# Editing a minibinder against a Nosema SKP1 protein

The starting design is an 80-residue minibinder with four helices, modelled against the SKP1 component dimerisation domain-containing protein from Nosema.

Target sequence: MLIIKTIDGVEKHLEGAHLSKSLLFKHLSLLKSHNPLDILVSSEILDQIIRFMEIDTNVLSAQYTPLDIKFKTCDFDFFSDCTNNTLVELCNASNYLNYPYLLELTCKILANRMQYRPTEELRELIGQGNEIIEDTDDDINKELEWLSSSE

Starting design: SKEKLKKAVRELAEYLKKELSKENFDEFIRLLKEFLSNIKNGKSKETVGDVFEDIFLLIRDNGVDTSLAMKVKMHVFHFN

Here is the predicted structure of the unmutated complex.
């Protein structure tokens, strides 16, 4: 059992399947803390993730290939009524929680929704975040040089 | 984290090398380098986002799957 506290102060008690889908939750559960552990996800977003965890029957290997994932129709249907902003938040939360299937699914849904949009609408949909949260370094540039030169 | 971004970039670049013509792959690499350089140099989120939009449109206009590009974006940007 894991007790967590959302960014808006809501406590959640997690067990069973919830712990297996998120590597962060799995690791936090091993601490066996009696106090709620803070996580950087709102209760609204987390509730949707928990509901999806309860129906998610997918098993991904640690070395899965993203484009080989066979997404289930029912998984697309689960999120069919979500706004694009909510899907972006789910995607960010999936990344934070280390929930690879949900991360790949939400990225696929967003990409599909943008496939037929006029160019002027894409800025709003693929949009700006509130802030850039990653840094880049010379290691990524070396990867790109290798890929470019290997031809 | 930085490792997740590197993995996502590698996945995207390896996929597009297979799917795009040489000319379009070279343009993708040019745009991707500009994208990453703008992040490293602390450019505004609008400037970084505009280059990402160009990357997304290049991939989409070639009829190629865009979900890996979306994942790269998600590792760079935080939304609320």
């Amino acid at each position: 059992m894991l007790i967590i506290k959302t960014i808006d102060g809501v406590e959640k008690h997690l067990e069973g399947a919830h712990l297996s889908k998120s590597l962060l939750f799995k690791h936090l559960s091993l601490l066996k803390s009696h106090n709620p552990l803070d996580i950087l996800v709102s209760s609204e977003i987390l509730d949707q993730i928990i509901r999806f965890m309860e129906i998610d029957t997918n098993v991904l290997s640690a070395q899965y290939t993203p484009l080989d994932i066979k997404f289930k129709t029912c998984d697309f249907d689960f999120f069919s009524d979500c706004t694009n902003n909510t899907l972006v938040e789910l995607c960010n939360a999936s990344n934070y929680l280390n929930y690879p299937y949900l991360l790949e699914l939400t990225c696929k849904i967003l990409a599909n929704r943008m496939q037929y949009r006029p160019t002027e609408e894409l800025r709003e949909l693929i949009g700006q975040g509130n802030e850039i949260i990653e840094d880049t370094d010379d290691d990524i540039n070396k990867e790109l040089e290798w890929l470019s030169s290997s031809e | 984290s930085k490792e997740k971004l590197k993995k996502a970039v590698r996945e995207l670049a390896e996929y597009l090398k297979k799917e795009l013509s040489k000319e379009n792959f070279d343009e993708f690499i040019r745009l991707l380098k500009e994208f990453l350089s703008n992040i490293k140099n602390g450019k505004s989120k609008e400037t970084v986002g505009d280059v990402f939009e160009d990357i997304f449109l290049l991939i989409r206009d070639n009829g190629v799957d865009t979900s890996l590009a979306m994942k790269v974006k998600m590792h760079v940007f935080h939304f609320n």

The binder's third and fourth helices cover a largely hydrophobic target surface that includes Val88, Cys107, Met114, Leu122 and Ile126. The end of helix 4 pairs its backbone with the target loop around Ile132, while helices 1 and 2 meet the target's acidic C-terminal stretch. All structures and outcomes here are computed, and none comes from an experiment. Each variant alters the working design, the best binder so far.

## 1. E46H and F56Y

In binder helix 3, Glu46 grazes target Gln128, and Phe56 rests on target Met114 and Leu122. With both edits introduced, binding is predicted to improve, and this becomes the working design.

His46 has no stable partner, while Tyr56 keeps the old contacts and adds target Ile126. Wider coverage of this hydrophobic patch may explain the gain, though neither edit is tested alone.

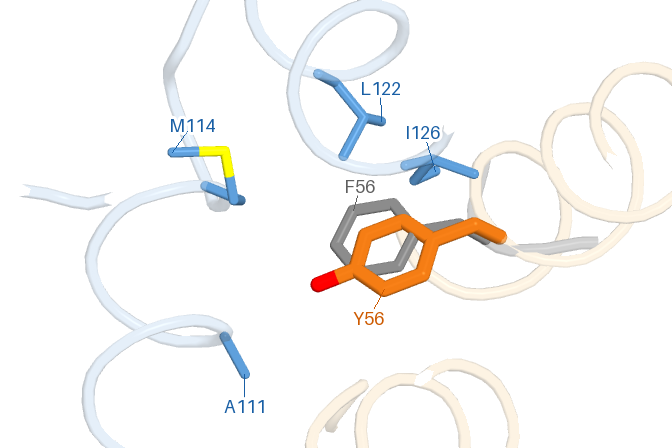
F56Y beside target Met114, Leu122 and Ile126, with the old side chain gray, the new one orange and target residues blue. These views use one predicted model apiece and draw its polar contacts as dashes; the description keeps to bonds found in a majority of the models.

## 2. R60L and F79M

Binder Arg60, in helix 3, hydrogen-bonds to the target backbone at Met114 and Arg117. Phe79, in the binder's tail, touches target Asn92. The variant is expected to bind far less tightly and is dropped.

No reliable bound arrangement emerges, so the cause is uncertain. One possibility is that this design relies on hydrogen bonds that leucine's side chain cannot make.

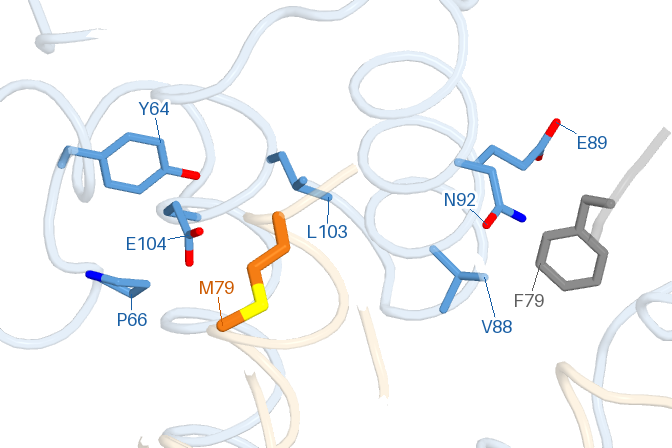
F79M, laid onto the earlier design's pose, near target Val88, Asn92 and Leu103.

## 3. D50Y and F79M

The same edit of binder Phe79 is now paired with one at Asp50, in helix 3, which currently has no lasting target contact. For predicted binding, the pair is beneficial, and both edits are kept.

Tyr50 brushes target Arg123, and Met79 lies across target Cys91, Asn92 and Asn95. Flexible methionine may fit this helix face well, but its share of the gain is unknown. F79M evidently need not be harmful in itself.

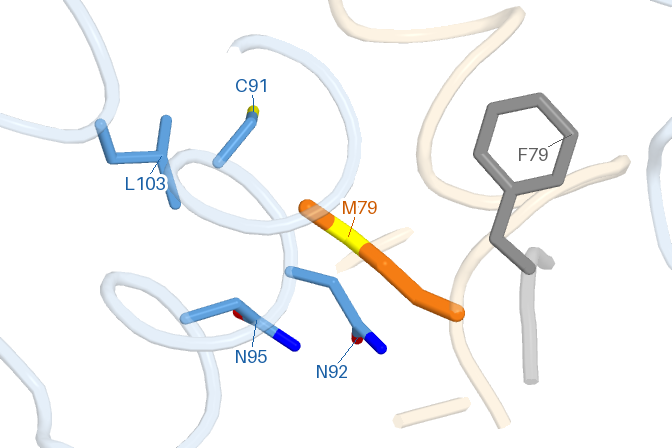
F79M near target Cys91, Asn92 and Asn95, with the old binder laid onto the new pose.

## 4. V9N and F52W

Binder Val9, in helix 1, touches target Leu144, and binder Phe52, in helix 3, touches target Leu122. Next to the working design, the variant is predicted to bind far worse and is discarded.

The binder shifts, Asn9 has no steady partner, and Trp52 meets target Met114 and Ile126. The larger ring may force the move, or polar asparagine may disturb hydrophobic packing.

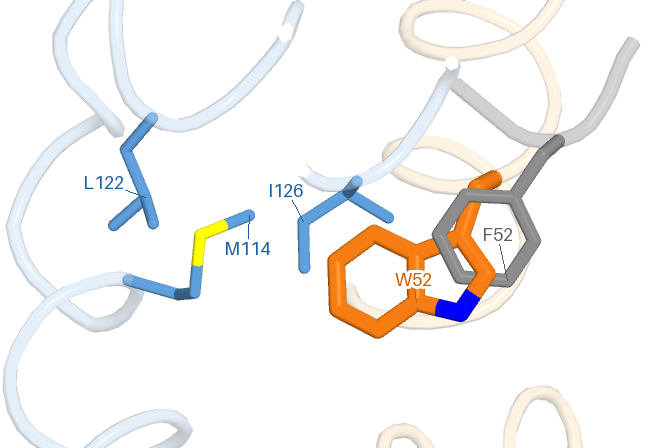
F52W with target Met114, Leu122 and Ile126.

## 5. K73F and H78F

In binder helix 4, Lys73 lies against target Leu122 and Ile126, while His78 touches target Val88 and makes a backbone hydrogen bond with target Asn92. The modelled variant engages the target more strongly and becomes the working design.

Phe73 adds target Leu125 to its neighbours, and Phe78 sits among target Val88, Leu125, Gln128 and Gly129. Nonpolar rings probably suit this greasy surface better than charged or polar groups, which are costly to bury.

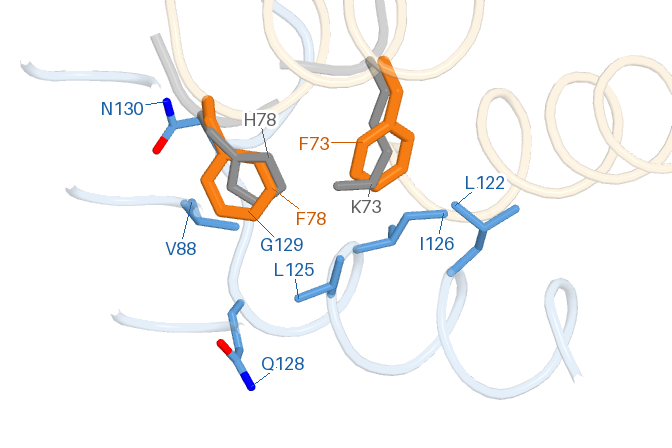
H78F and K73F with target Val88, Leu122, Leu125 and Ile126.

## 6. D65E and L68K

Binder Asp65, in the loop before helix 4, forms a salt bridge with target Lys108. Nearby, binder Leu68 covers target Pro66 and Leu67. If both edits are made, predicted binding weakens sharply, so neither is kept.

The binder moves, Glu65 loses the salt bridge, and Lys68 retains only target Leu67. Glutamate's extra length may spoil the geometry, or lysine may fit poorly on the nonpolar patch.

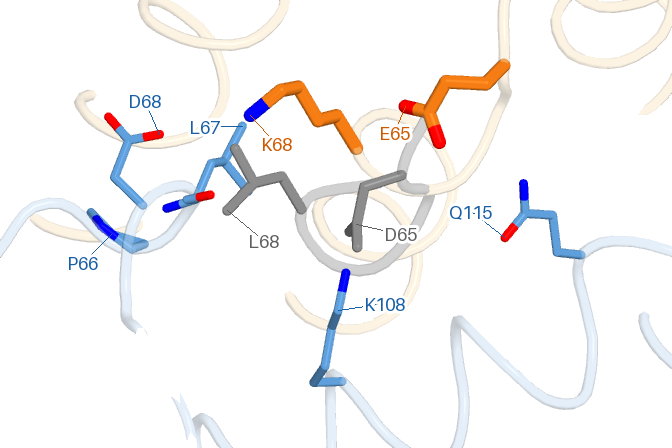
L68K and D65E near target Pro66, Leu67 and Lys108.

## 7. K17R and K40F

Binder Lys17, in helix 1, hydrogen-bonds to the backbone of target Ser150. Binder Lys40, in helix 2, touches target Asn141. By prediction, this variant may well bind as tightly as the working design, which stays unchanged.

Arg17 preserves the hydrogen bond, and Phe40 reaches target Ile140, Glu143 and Leu144. Extra contact with the target's C-terminal stretch seems to bring little.

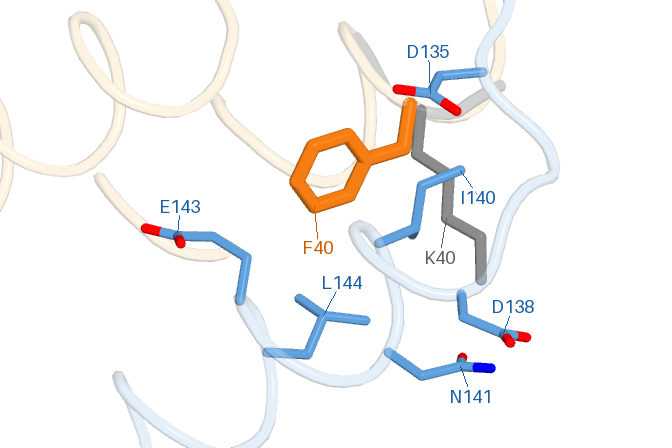
K40F among target Ile140, Asn141, Glu143 and Leu144.

## 8. F52Y and F78Q

Binder Phe52 rests on target Leu122, and binder Phe78 fills the site by target Val88 and Leu125. The edits are computed to harm binding and are set aside.

Tyr52 keeps its partner, but Gln78 only skims target Asn92 and Glu131. Lost aromatic packing is a likely cause, although the new hydroxyl at position 52 could also carry a cost.

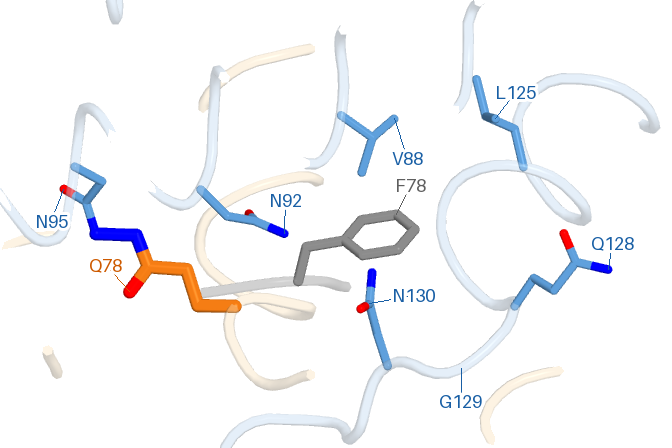
F78Q with target Val88, Asn92, Leu125 and Gln128.

## 9. V48I and G49S

In binder helix 3, Val48 contacts target Ile132, and Gly49 lightly touches target Ile126. Compared with the working design, the variant is predicted to bind worse and is not retained.

Ile48 still meets target Ile132, and Ser49 presses on target Ile126, but binder Lys45 loses its hold on target Glu131. The added bulk may nudge a closely fitted target loop out of place.

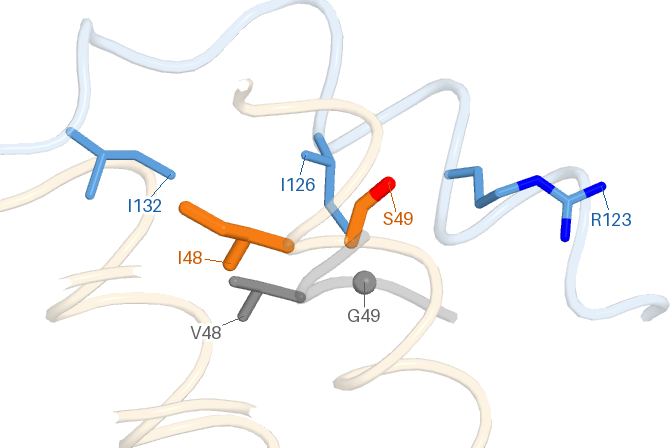
V48I and G49S beside target Arg123, Ile126 and Ile132.

## 10. Y56W and L68Q

Binder Tyr56 lies on target Met114, Pro118 and Leu122, while binder Leu68 covers target Pro66 and Leu67. The modelled variant engages the target about as strongly, so the working design stands.

Trp56 adds target Ala111, and Gln68 keeps both neighbours while hydrogen-bonding to target Glu104. The sites appear to accept a larger ring and a neutral polar group, though opposing effects could cancel.

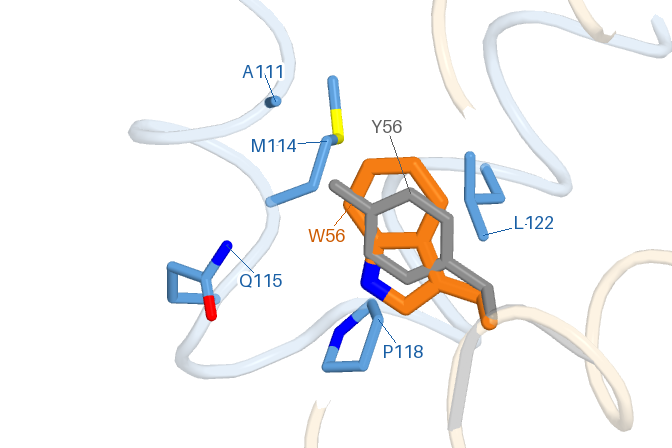
Y56W with target Ala111, Met114, Pro118 and Leu122.

## 11. K6R and K33Y

Binder Lys6, in helix 1, forms a salt bridge with target Asp139. Binder Lys33, in helix 2, touches target Leu144. With these edits, binding is expected to stay about the same, and neither is adopted.

Arg6 pairs with target Glu143 but also approaches the positive target Lys142, while Tyr33 adds target Leu147. Trading one salt bridge for another probably gains little.

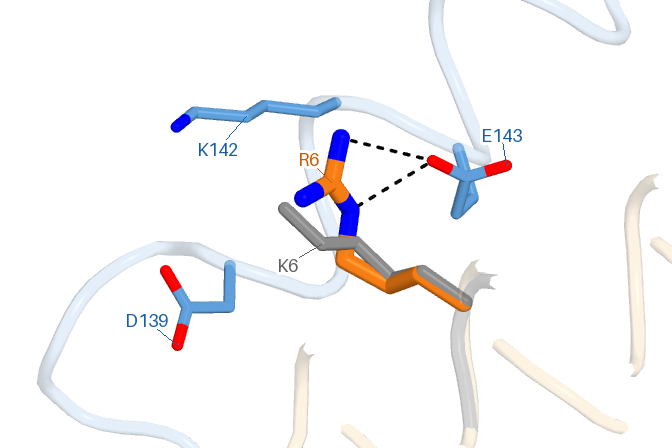
K6R near target Asp139, Lys142 and Glu143.

## 12. G42E and Y56E

Gly42, in a binder loop, grazes target Ile132 and Glu134. Binder Tyr56 covers the patch around target Met114. The variant is predicted to bind much less tightly and is rejected.

It cannot be placed on the target with confidence. Putting a charge on a hydrophobic patch is a plausible cause, but replacing glycine could also strain the binder loop or bring acidic groups together.

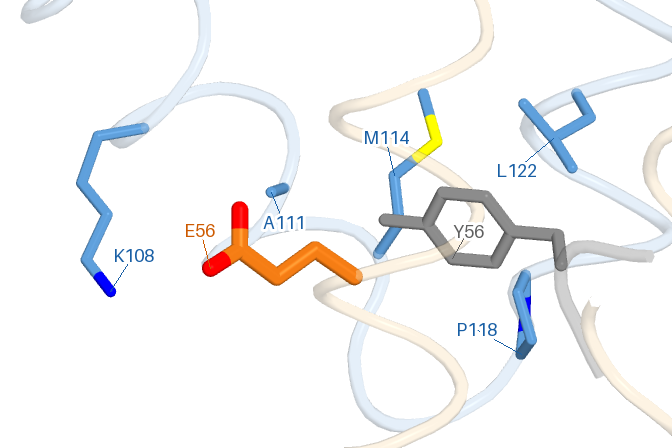
Y56E, laid onto the earlier design's pose, near target Met114, Pro118 and Leu122.

## 13. Y15M and K45I

Binder Tyr15, in helix 1, touches target Leu67. Binder Lys45, in helix 3, hydrogen-bonds to the target backbone at Ile126, Gly127 and Gly129. For predicted binding, the pair is harmful and is left behind.

Met15 keeps the same partner, whereas Ile45 merely leans on target Ile132. Lysine's amino group probably caps the exposed carbonyls at the end of a target helix, which isoleucine cannot do, though Y15M may contribute too.

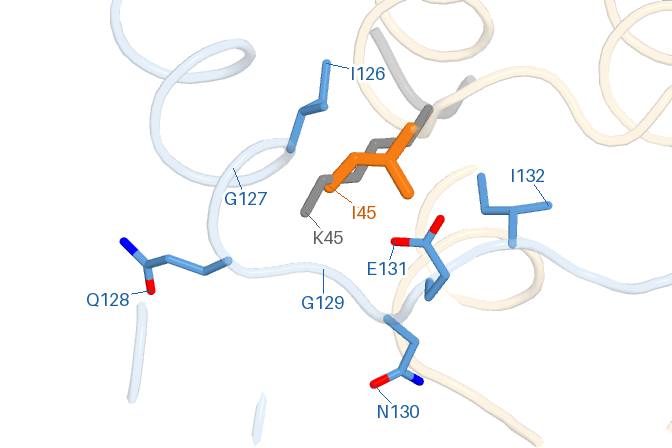
K45I beside the target segment from Ile126 to Ile132.

## 14. V9I and M79F

Binder Val9 now has no stable target contact, and binder Met79 spans target Cys91, Asn92 and Asn95. Next to the working design, the variant is computed to bind about equally well and is not taken up.

Ile9 reaches target Glu143, and Phe79 keeps methionine's partners while adding target Leu103. In this setting, either hydrophobic side chain seems to serve at position 79.

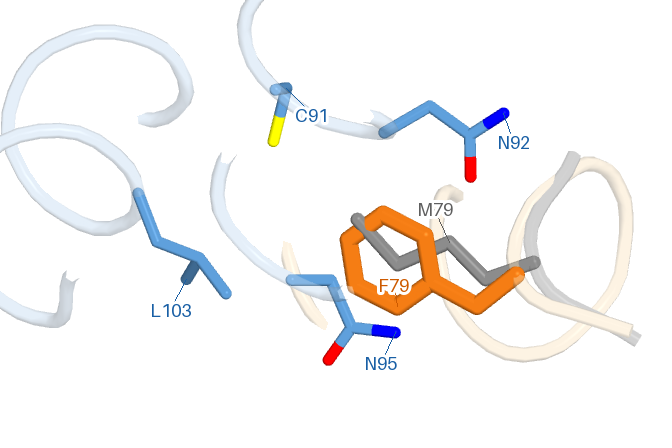
M79F with target Cys91, Asn92, Asn95 and Leu103.

## 15. K4D and Y56W

Binder Lys4, in helix 1, hydrogen-bonds to target Asn95, and binder Tyr56 sits on target Met114, Pro118 and Leu122. The variant is predicted to engage the target about as strongly as the working design, which is retained.

Asp4 gives up the hydrogen bonds, while Trp56 again extends to target Ala111. Those bonds appear dispensable, and tryptophan again looks acceptable.

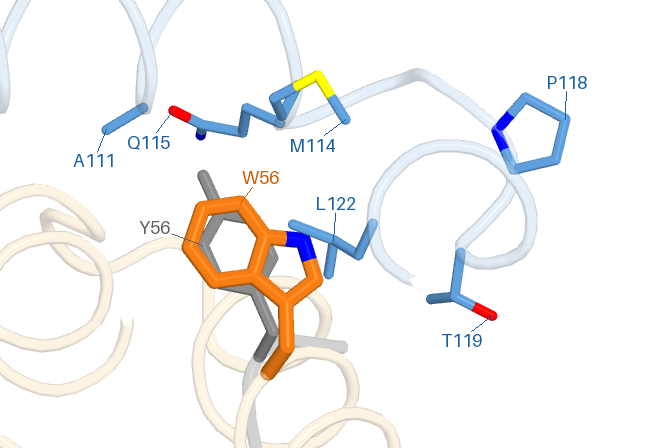
Y56W among target Ala111, Met114, Gln115 and Leu122.

## 16. L57F and M70A

Binder Leu57, in helix 3, skims target Pro118 and Thr119. Binder Met70, in helix 4, nestles among target Cys107, Leu110, Ala111 and Met114. If both edits go in, binding is expected to weaken, so they are dropped.

Phe57 settles on target Pro118, but Ala70 reaches only target Ala111. Leaving that hydrophobic pocket underfilled is the likelier cause, though the edits are not separated.

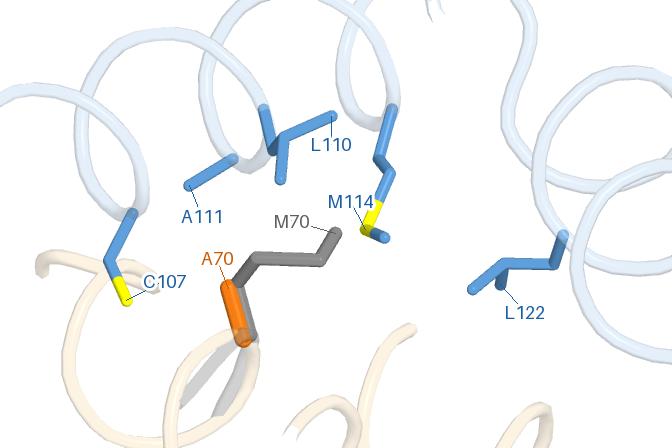
M70A with target Cys107, Leu110, Ala111 and Met114.

## 17. K6S and K33E

Binder Lys6 pairs with target Asp139, and binder Lys33 leans on target Leu144. As modelled, the variant may well bind as tightly as the working design, which remains in place.

Ser6 touches target Glu143, and Glu33 touches target Leu147. Positive charge seems unnecessary at these positions, perhaps because water screens their attraction to the acidic target stretch.

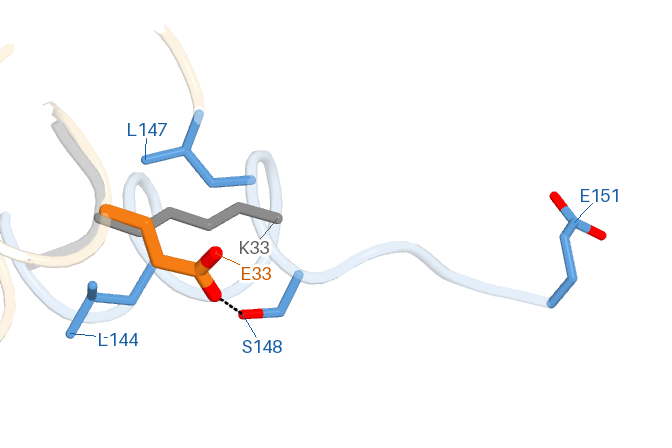
K33E near target Leu144, Leu147 and Glu151.

## 18. N41H and R60I

Binder Asn41, ending helix 2, brushes target Glu134. Binder Arg60 now hydrogen-bonds to the backbone of target Gln115 and touches target Pro118. The edits are inconsequential for predicted binding and are not carried forward.

His41 stays peripheral, and Ile60 keeps only the proline contact. Arginine therefore seems dispensable here. The large loss in variant 2 may reflect leucine itself or the different design around it.

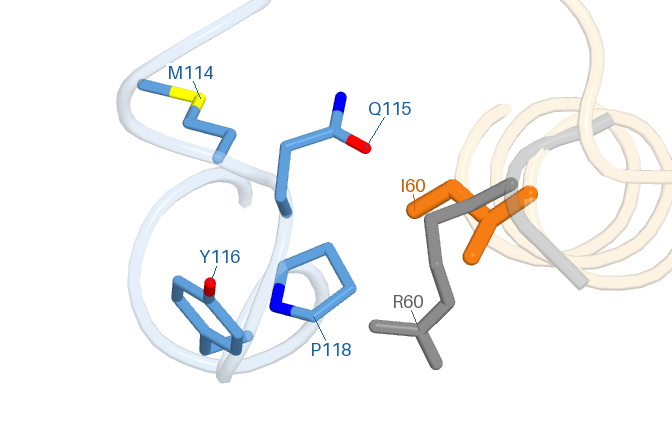
R60I beside target Met114, Gln115 and Pro118.

## 19. K17H and I29M

Binder Lys17 hydrogen-bonds to the backbone of target Ser150, and binder Ile29, in helix 2, grazes target Leu147 and Glu151. The variant is predicted to bind about as well as the working design and does not replace it.

His17 rests on target Leu147, and Met29 on target Leu144. Contacts at this edge again appear interchangeable.

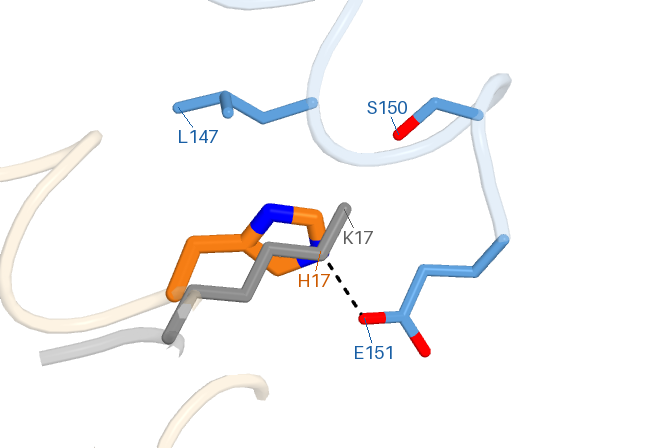
K17H near target Leu147, Ser150 and Glu151.

## The final design and what the target wants

The best design is variant 5, which carries E46H, D50Y, F56Y, K73F, H78F and F79M and is predicted to bind far better than the start.

Final design: SKEKLKKAVRELAEYLKKELSKENFDEFIRLLKEFLSNIKNGKSKHTVGYVFEDIYLLIRDNGVDTSLAMKVFMHVFFMN

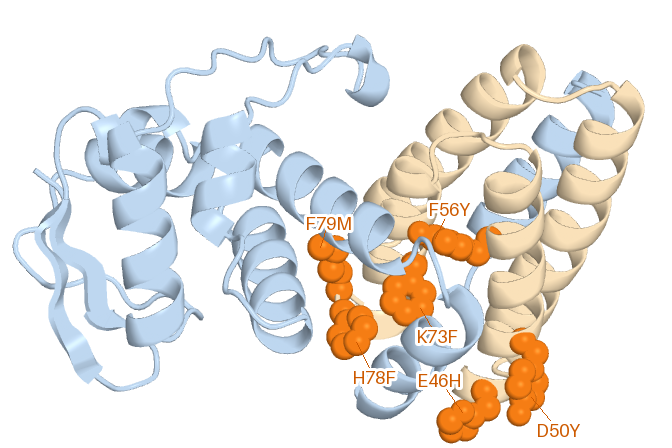
The final complex, with the target pale blue, the binder pale orange and side chains that differ from the start as orange spheres.

The predictions favor hydrophobic coverage by binder helices 3 and 4, although paired edits make each positional lesson an inference. Phenylalanines at binder positions 73 and 78 suit the surface around target Leu125. Position 56 favors an aromatic ring, with tyrosine and tryptophan comparable, position 70 a long nonpolar side chain, and position 79 either methionine or phenylalanine. Around this core, the predictions favor keeping binder Lys45 against the target backbone and binder Asp65 beside target Lys108.

They disfavor edit pairs that put glutamate at binder position 56 or lysine at 68, strip packing from 70 or 78, or add bulk at 48, 49 or 52. Binder positions 6, 17, 29, 33 and 40, facing the target's C-terminal stretch, tolerate the side chains tried but offer no clear predicted gain.